Q: A loop tyrosine followed by two glutamates stands out at this site on bacterial N(4)-acetylcytidine amidohydrolase. The binder is an antibody Fv.

The target is: MSQSEITFFQRFEADILLGKKTITIRDESEKDYVPNSVVQVSTYEEGRWFCELKIQSVNAIKFSELSDFHATQENMTLSELKDIIQDIYPNIEKLYVISYEFIG

The starting Fv is: VH: EVQLVESGGGLVQPGGSLRLSCAASGFTFRRNIMNWVRQAPGKGLEWVGEIEPRVMGGTTHYAESVKGRFTISRDDSKNSLYLQMNSLKTEDTAVYYCARLELIKENKKMKYLGFDPWGQGTTVTVSS VL: DIVMTQTPLSLSVTPGQPASISCKSSQSLVNGYGNTQLNWVLQKPGQSPQRLIYEASSRASGVPDRFSGSGSGTDFTLKISRVEAEDVGVYYCMQSLELYTFGQGTKLEIK

Folding the sequences together gives this model.
Amino acid sequence: MSQSEITFFQRFEADILLGKKTITIRDESEKDYVPNSVVQVSTYEEGRWFCELKIQSVNAIKFSELSDFHATQENMTLSELKDIIQDIYPNIEKLYVISYEFIG
Amino acid sequence: EVQLVESGGGLVQPGGSLRLSCAASGFTFRRNIMNWVRQAPGKGLEWVGEIEPRVMGGTTHYAESVKGRFTISRDDSKNSLYLQMNSLKTEDTAVYYCARLELIKENKKMKYLGFDPWGQGTTVTVSS
Amino acid sequence: DIVMTQTPLSLSVTPGQPASISCKSSQSLVNGYGNTQLNWVLQKPGQSPQRLIYEASSRASGVPDRFSGSGSGTDFTLKISRVEAEDVGVYYCMQSLELYTFGQGTKLEIK
Repeated sequence: MSQSEITFFQRFEADILLGKKTITIRDESEKDYVPNSVVQVSTYEEGRWFCELKIQSVNAIKFSELSDFHATQENMTLSELKDIIQDIYPNIEKLYVISYEFIG
Repeated sequence: EVQLVESGGGLVQPGGSLRLSCAASGFTFRRNIMNWVRQAPGKGLEWVGEIEPRVMGGTTHYAESVKGRFTISRDDSKNSLYLQMNSLKTEDTAVYYCARLELIKENKKMKYLGFDPWGQGTTVTVSS
Repeated sequence: DIVMTQTPLSLSVTPGQPASISCKSSQSLVNGYGNTQLNWVLQKPGQSPQRLIYEASSRASGVPDRFSGSGSGTDFTLKISRVEAEDVGVYYCMQSLELYTFGQGTKLEIK
């Protein structure tokens, strides 16, 4: 069954609503989004709904393939992004880039 | 053992400055929201401020009574929380506690388990 | 700002008898996950505060089952089914929905 909900840290809400943040990077536990499906979006901290997104793609990426594009989407340097991902997911090698479009 | 230990309290004159430290052990400090809470002599508990973990943006928030005078910071490499207190007033006389806001993820939902642990406190006395 | 009001501010109880403390918030404490952001904290004489109850009704680890919390929305109660001498201290409610606010505290004494 496809996932129909997704959360983001509240600091990303404005960029998502403006269309500036169009990807998110997740581990295997959150890889089951279906292209062209609509998901309900809430803040991670409090569970407050704030928009809907249309899933465009879900692509596997190696940790070593993270780039400045991914870091810019997270509003940090690449070094900072890699440090934070290793914090969240110790020793992770495989990530999933979920691409989406803000729809309302 | 999950533990917080405050230090740096002392006697200071009005208008002076003091820096408190809180050393953390037994948990993943860098992932936690950390707080300062104070208690004036004979009074109740008063929240002072919080600092978010880096993944949430690292943002600080303060009680109105201390805004512009107090600065919270953290050093995740040292598992340490700090409170820089400037322009101190006699009203700032209190025992200062650090506290962790404990959280867990249950069934994909965040749950907030309140403040635990609390430190033993460090005493700040602001007097001429 | 969320205002937290405790009653009574002082309570004197015969050992073995029940005690009840009320806490009211100026607005609902339910977050987007449906969890109530109401906490109870005990400060025993000469000690640091300690967690008792989180999410209005969940007992923290190590807290005796004679302590129970109830309520939702804006009205909350902490009950002690049989007060013991070790329960003396000041009980605070605290909201954690919008930053943090403590109630005034309720001093529990043995008579």

How do they meet?

A: All structures and binding outcomes here are computed, not measured. Antibody residues are marked VH or VL and numbered sequentially along each chain; unmarked residues are the target's. CDR-H3 and CDR-L1 meet that loop, Tyr44 to Gly47. CDR-H2 lies against Phe9, Ile84 and Ile88, while CDR-H1 reaches Asp87.

Q: What does VH Met110→Leu do in CDR-H3?

A: It comes out ahead in the prediction and becomes the parent. Methionine rests against Tyr44, whereas leucine also touches Glu45, so its branched shape may cover the loop better.

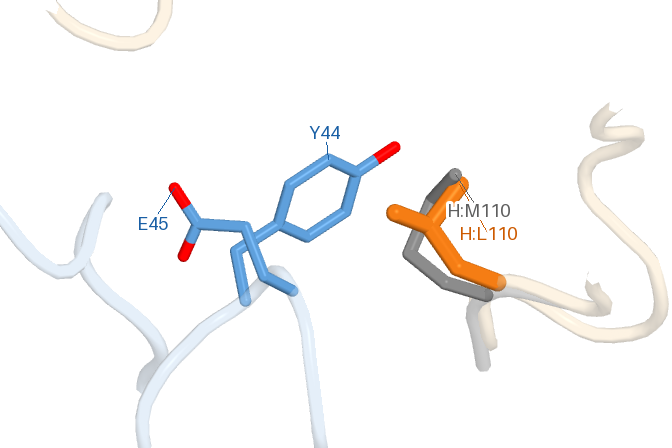
VH Met110→Leu beside Tyr44 and Glu45, with the old side chain gray, the new one orange and target residues blue. Here and below, any dashes link polar atoms that lie close in one sampled model; the description keeps to bonds found in a majority of the models.

Q: And VL Tyr33→Phe, in CDR-L1?

A: That is a predicted loss. The ring still meets Glu46 and Gly47 but trades Tyr44 for Glu45. Removing the hydroxyl also removes a hydrogen bond to the Tyr44 backbone, a plausible cost in this parent.

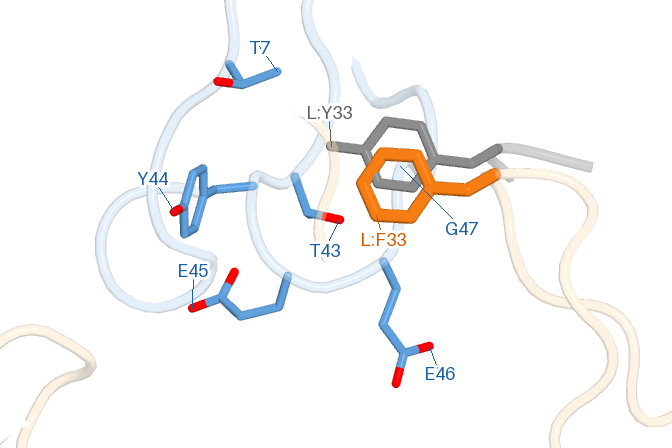
VL Tyr33→Phe with target Thr7 and Thr43 through Gly47.

Q: How does nearby VL Asn31→Arg fare?

A: The calculation strongly disfavors it. Asparagine only grazes Glu46, and the mutant has no reliable modelled placement, so contacts cannot explain the drop.

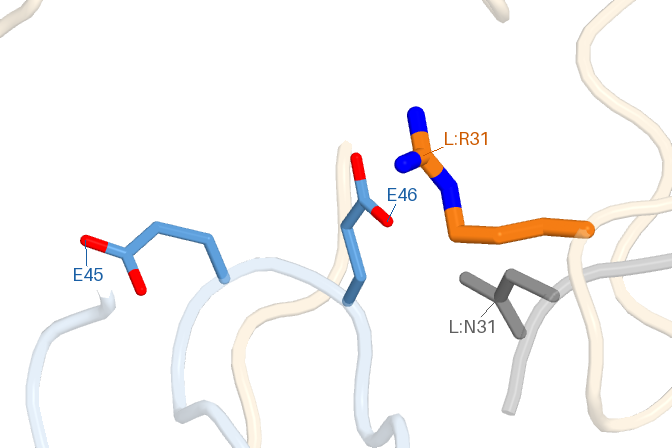
VL Asn31→Arg near target Glu45 and Glu46.

Q: What about VH Gly57→Gln in CDR-H2?

A: It comes out behind in the prediction. Glycine hardly reaches Arg11, while glutamine lies against it and hydrogen-bonds to the Asn75 backbone. However, VH Met56 loses Glu45, suggesting that the added side chain disturbs the loop.

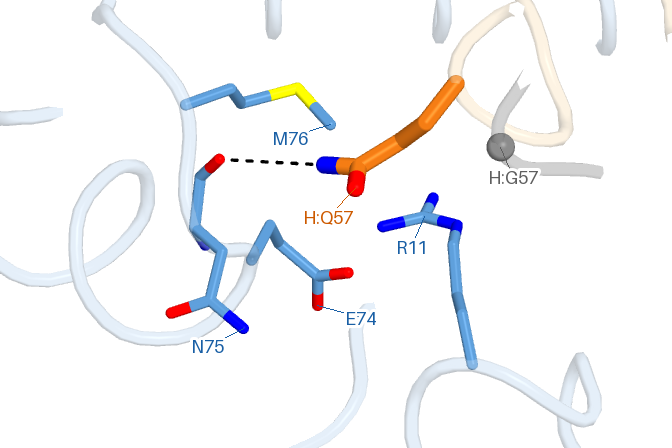
VH Gly57→Gln with target Arg11, Glu74, Asn75 and Met76.

Q: Suppose VH Val55→Ile, VH Leu110→Val, VH Tyr112→Ser and VL Tyr33→Arg come together?

A: The predicted loss is large, and no dependable complex emerges. In the parent, VH Val55 sits against Phe9 and Ile88, and the other three engage the Tyr44 loop. No single mutation can be blamed.

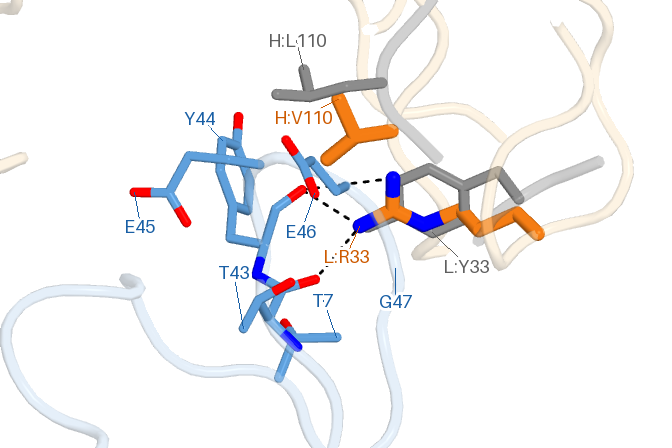
VL Tyr33→Arg and VH Leu110→Val with target Thr7 and Thr43 through Gly47.

Q: What happens with VL Asn31→Tyr?

A: It falls far behind in the prediction. As with arginine, a glancing contact with Glu46 gives way to an uncertain placement. Both replacements are bulkier than asparagine, so room may be limited here.

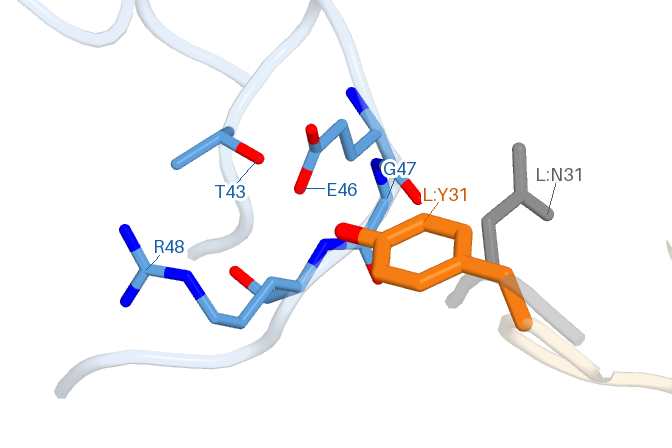
VL Asn31→Tyr, overlaid on the parent's pose, with target Thr43, Glu46, Gly47 and Arg48.

Q: And VH Tyr112→Gly, in CDR-H3?

A: This mutant is disfavored by the calculation. Tyrosine leans on Glu45 and hydrogen-bonds to its backbone. Glycine keeps no lasting target contact, which probably accounts for the loss.

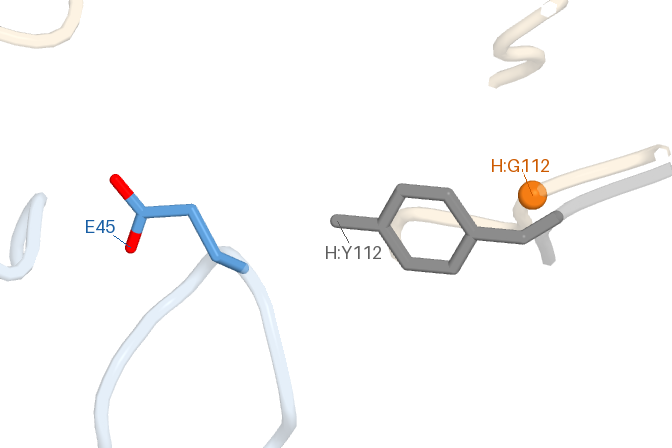
VH Tyr112→Gly beside target Glu45.

Q: How does VL Tyr33→Asp compare with the parent?

A: It brings a large predicted loss. The main-chain hydrogen bond with Glu46 survives, but the bond to Tyr44 and all the ring's packing disappear. A carboxylate beside two target glutamates may add repulsion.

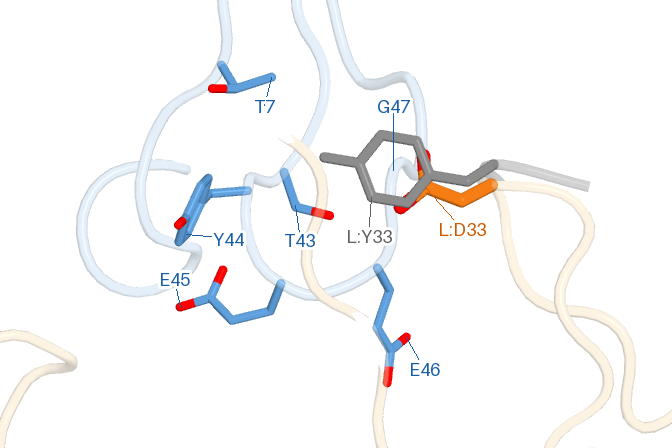
VL Tyr33→Asp with target Thr7 and Thr43 through Gly47.

Q: What of combining VH Leu110→Phe, VH Tyr112→Thr, VL Gly32→Asn and VL Tyr33→His?

A: The combination is heavily disfavored by the calculation. All four original residues engage the Tyr44 loop, VL Gly32 through a backbone hydrogen bond with Glu46. The mutant cannot be placed with confidence, and the individual effects remain unresolved.

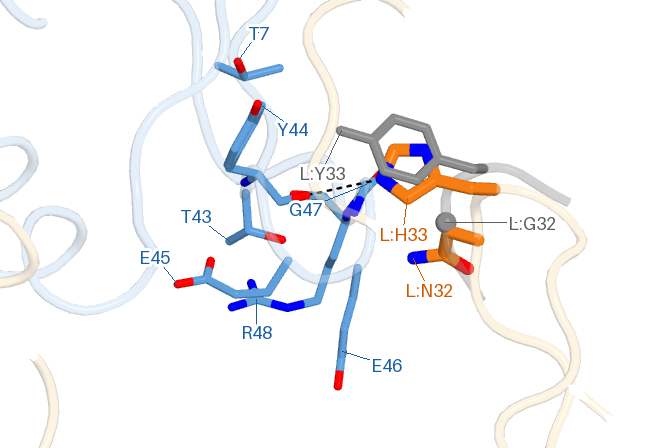
VL Tyr33→His and VL Gly32→Asn with target Thr7 and Thr43 through Arg48.

Q: And combining VH Lys108→His, VH Leu110→Met, VH Tyr112→Met and VL Tyr33→Phe?

A: This is a large predicted gain, and all four pass into the new parent. VH Lys108 only brushes Ser29 and Tyr44, whereas histidine settles against Met1, Ser29 and Glu30 and makes a backbone hydrogen bond to Thr7. The restored VH Met110 keeps leucine's contacts and adds a main-chain bond with Tyr44. VL Phe33 gives up tyrosine's hydrogen bonds but retains its packing and adds Thr7. VH Met112 has no persistent contact.

Elsewhere, VH Arg31 gains Pro90 and loses a salt bridge to Asp87, while VH Arg54 leaves Ile84 to pair with Asp83. The interface seems to resettle, and no one mutation earns the credit. Context evidently matters, since VL Phe33 alone is disfavored.

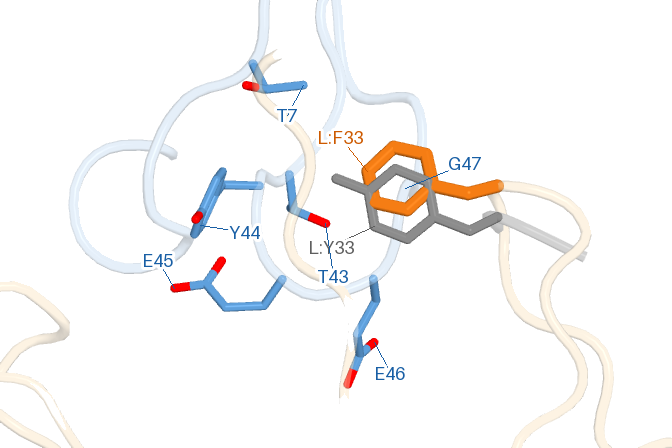
VL Tyr33→Phe with target Thr7 and Thr43 through Gly47.

Q: From that parent, what does VL Gly32→Gln do?

A: The prediction puts it far behind. Glutamine touches Gly47 and Arg48, but the backbone bond with Glu46 goes. VL Phe33 also loses Thr7, and VH Lys109 loses its salt bridge with Glu5. Glycine may permit a close approach that glutamine obstructs.

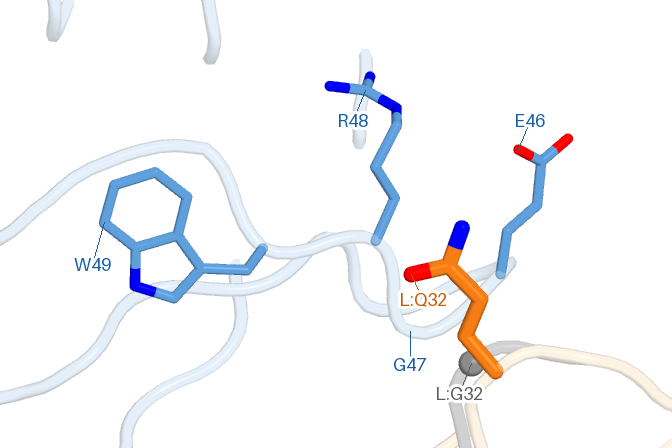
VL Gly32→Gln with target Glu46 through Trp49.

Q: What about VH Arg30→Phe in CDR-H1?

A: The calculation disfavors it. Phenylalanine rests against Asp87 but cannot replace arginine's salt bridge, suggesting that charge matters there.

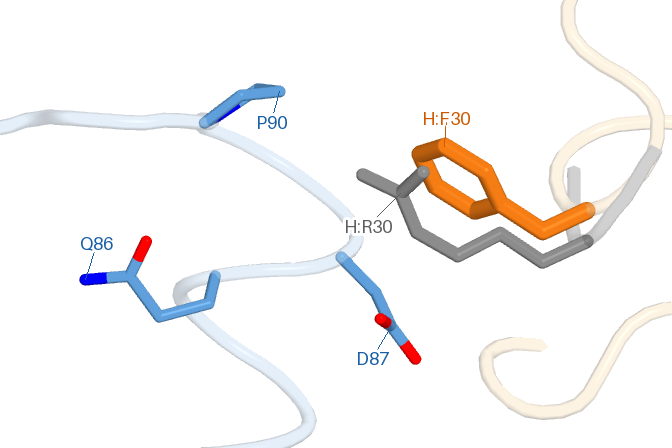
VH Arg30→Phe with target Gln86, Asp87 and Pro90.

Q: How do VH Arg30→Glu, VH Arg31→Ile, VH Val55→Pro and VH Gly57→Arg fare together?

A: They give a large predicted loss, with no trustworthy pose. In the parent, both arginines and the valine contact Asp87, while the glycine skims Arg11. Glutamate might repel Asp87 and proline might distort CDR-H2, but neither effect is isolated.

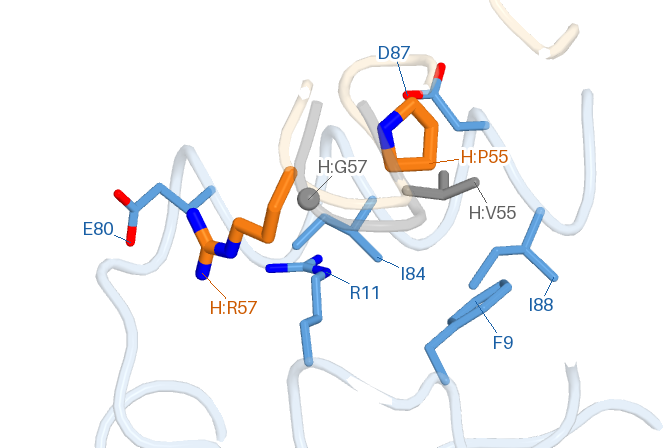
VH Val55→Pro and VH Gly57→Arg, overlaid on the parent's pose, with target Phe9, Arg11, Asp87 and Ile88.

Q: And VH Leu103→Thr in CDR-H3?

A: It is favored by the calculation and becomes the parent. Neither side chain holds a target contact, and VH Arg54 loses its packing against Asp83, so the contacts leave this gain unexplained.

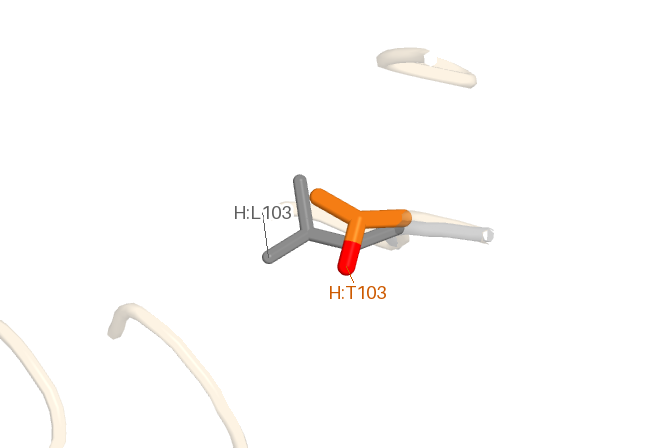
VH Leu103→Thr, with no target residue close enough to draw.

Q: What does VH Lys109→Asp do in the same loop?

A: It comes out far behind in the prediction. Lysine pairs with Glu5, whereas aspartate merely grazes Tyr44, and VH Lys105 loses its own Tyr44 contact. The broken salt bridge and an extra negative charge near an acidic surface are likely causes.

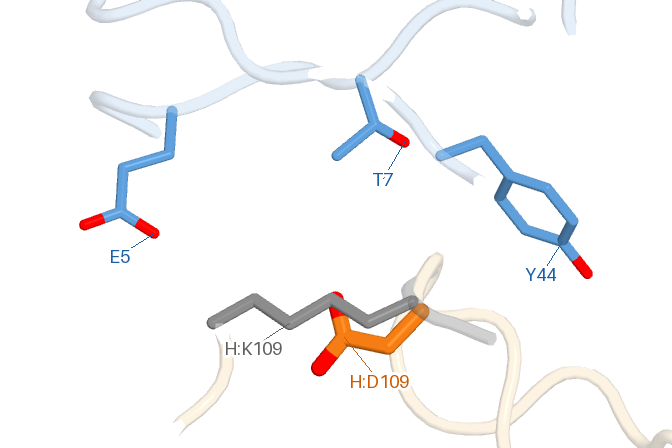
VH Lys109→Asp with target Glu5, Thr7 and Tyr44.

Q: Which design ranks highest overall?

A: The one carrying VH Leu103→Thr, VH Lys108→His, VH Tyr112→Met and VL Tyr33→Phe, with VH Met110 as at the start. It is far ahead of the starting Fv in the prediction, with a confidently modelled interface.

Its sequence is: VH: EVQLVESGGGLVQPGGSLRLSCAASGFTFRRNIMNWVRQAPGKGLEWVGEIEPRVMGGTTHYAESVKGRFTISRDDSKNSLYLQMNSLKTEDTAVYYCARLETIKENHKMKMLGFDPWGQGTTVTVSS VL: DIVMTQTPLSLSVTPGQPASISCKSSQSLVNGFGNTQLNWVLQKPGQSPQRLIYEASSRASGVPDRFSGSGSGTDFTLKISRVEAEDVGVYYCMQSLELYTFGQGTKLEIK

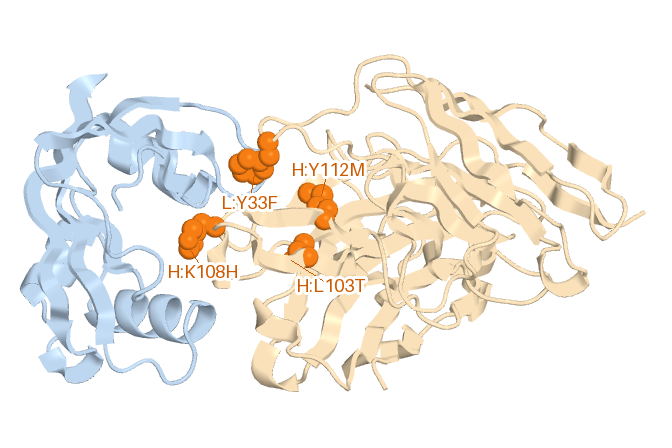
The whole final complex, target pale blue and binder pale orange, with side chains that differ from the start as orange spheres.

Q: So what does this target want from a binder?

A: The predictions favor positive charges placed against particular acids: VH Arg30 and VH Arg54 at Asp87, and VH Lys109 at Glu5. Around the Tyr44 loop, they favor an aromatic ring at VL 33, glycine at VL 32 for the backbone bond, and methionine or leucine at VH 110, depending on the neighbors. The best design also sets hydrophobic VH Val55 and VH Met56 against Phe9, and VH His108 against Ser29 and Glu30, though no mutant isolates these.

The predictions argue against aspartate at VH 109 or VL 33, bulky residues at VL 31, glutamine in place of VL Gly32 or VH Gly57, and stripping VH 112 down to glycine.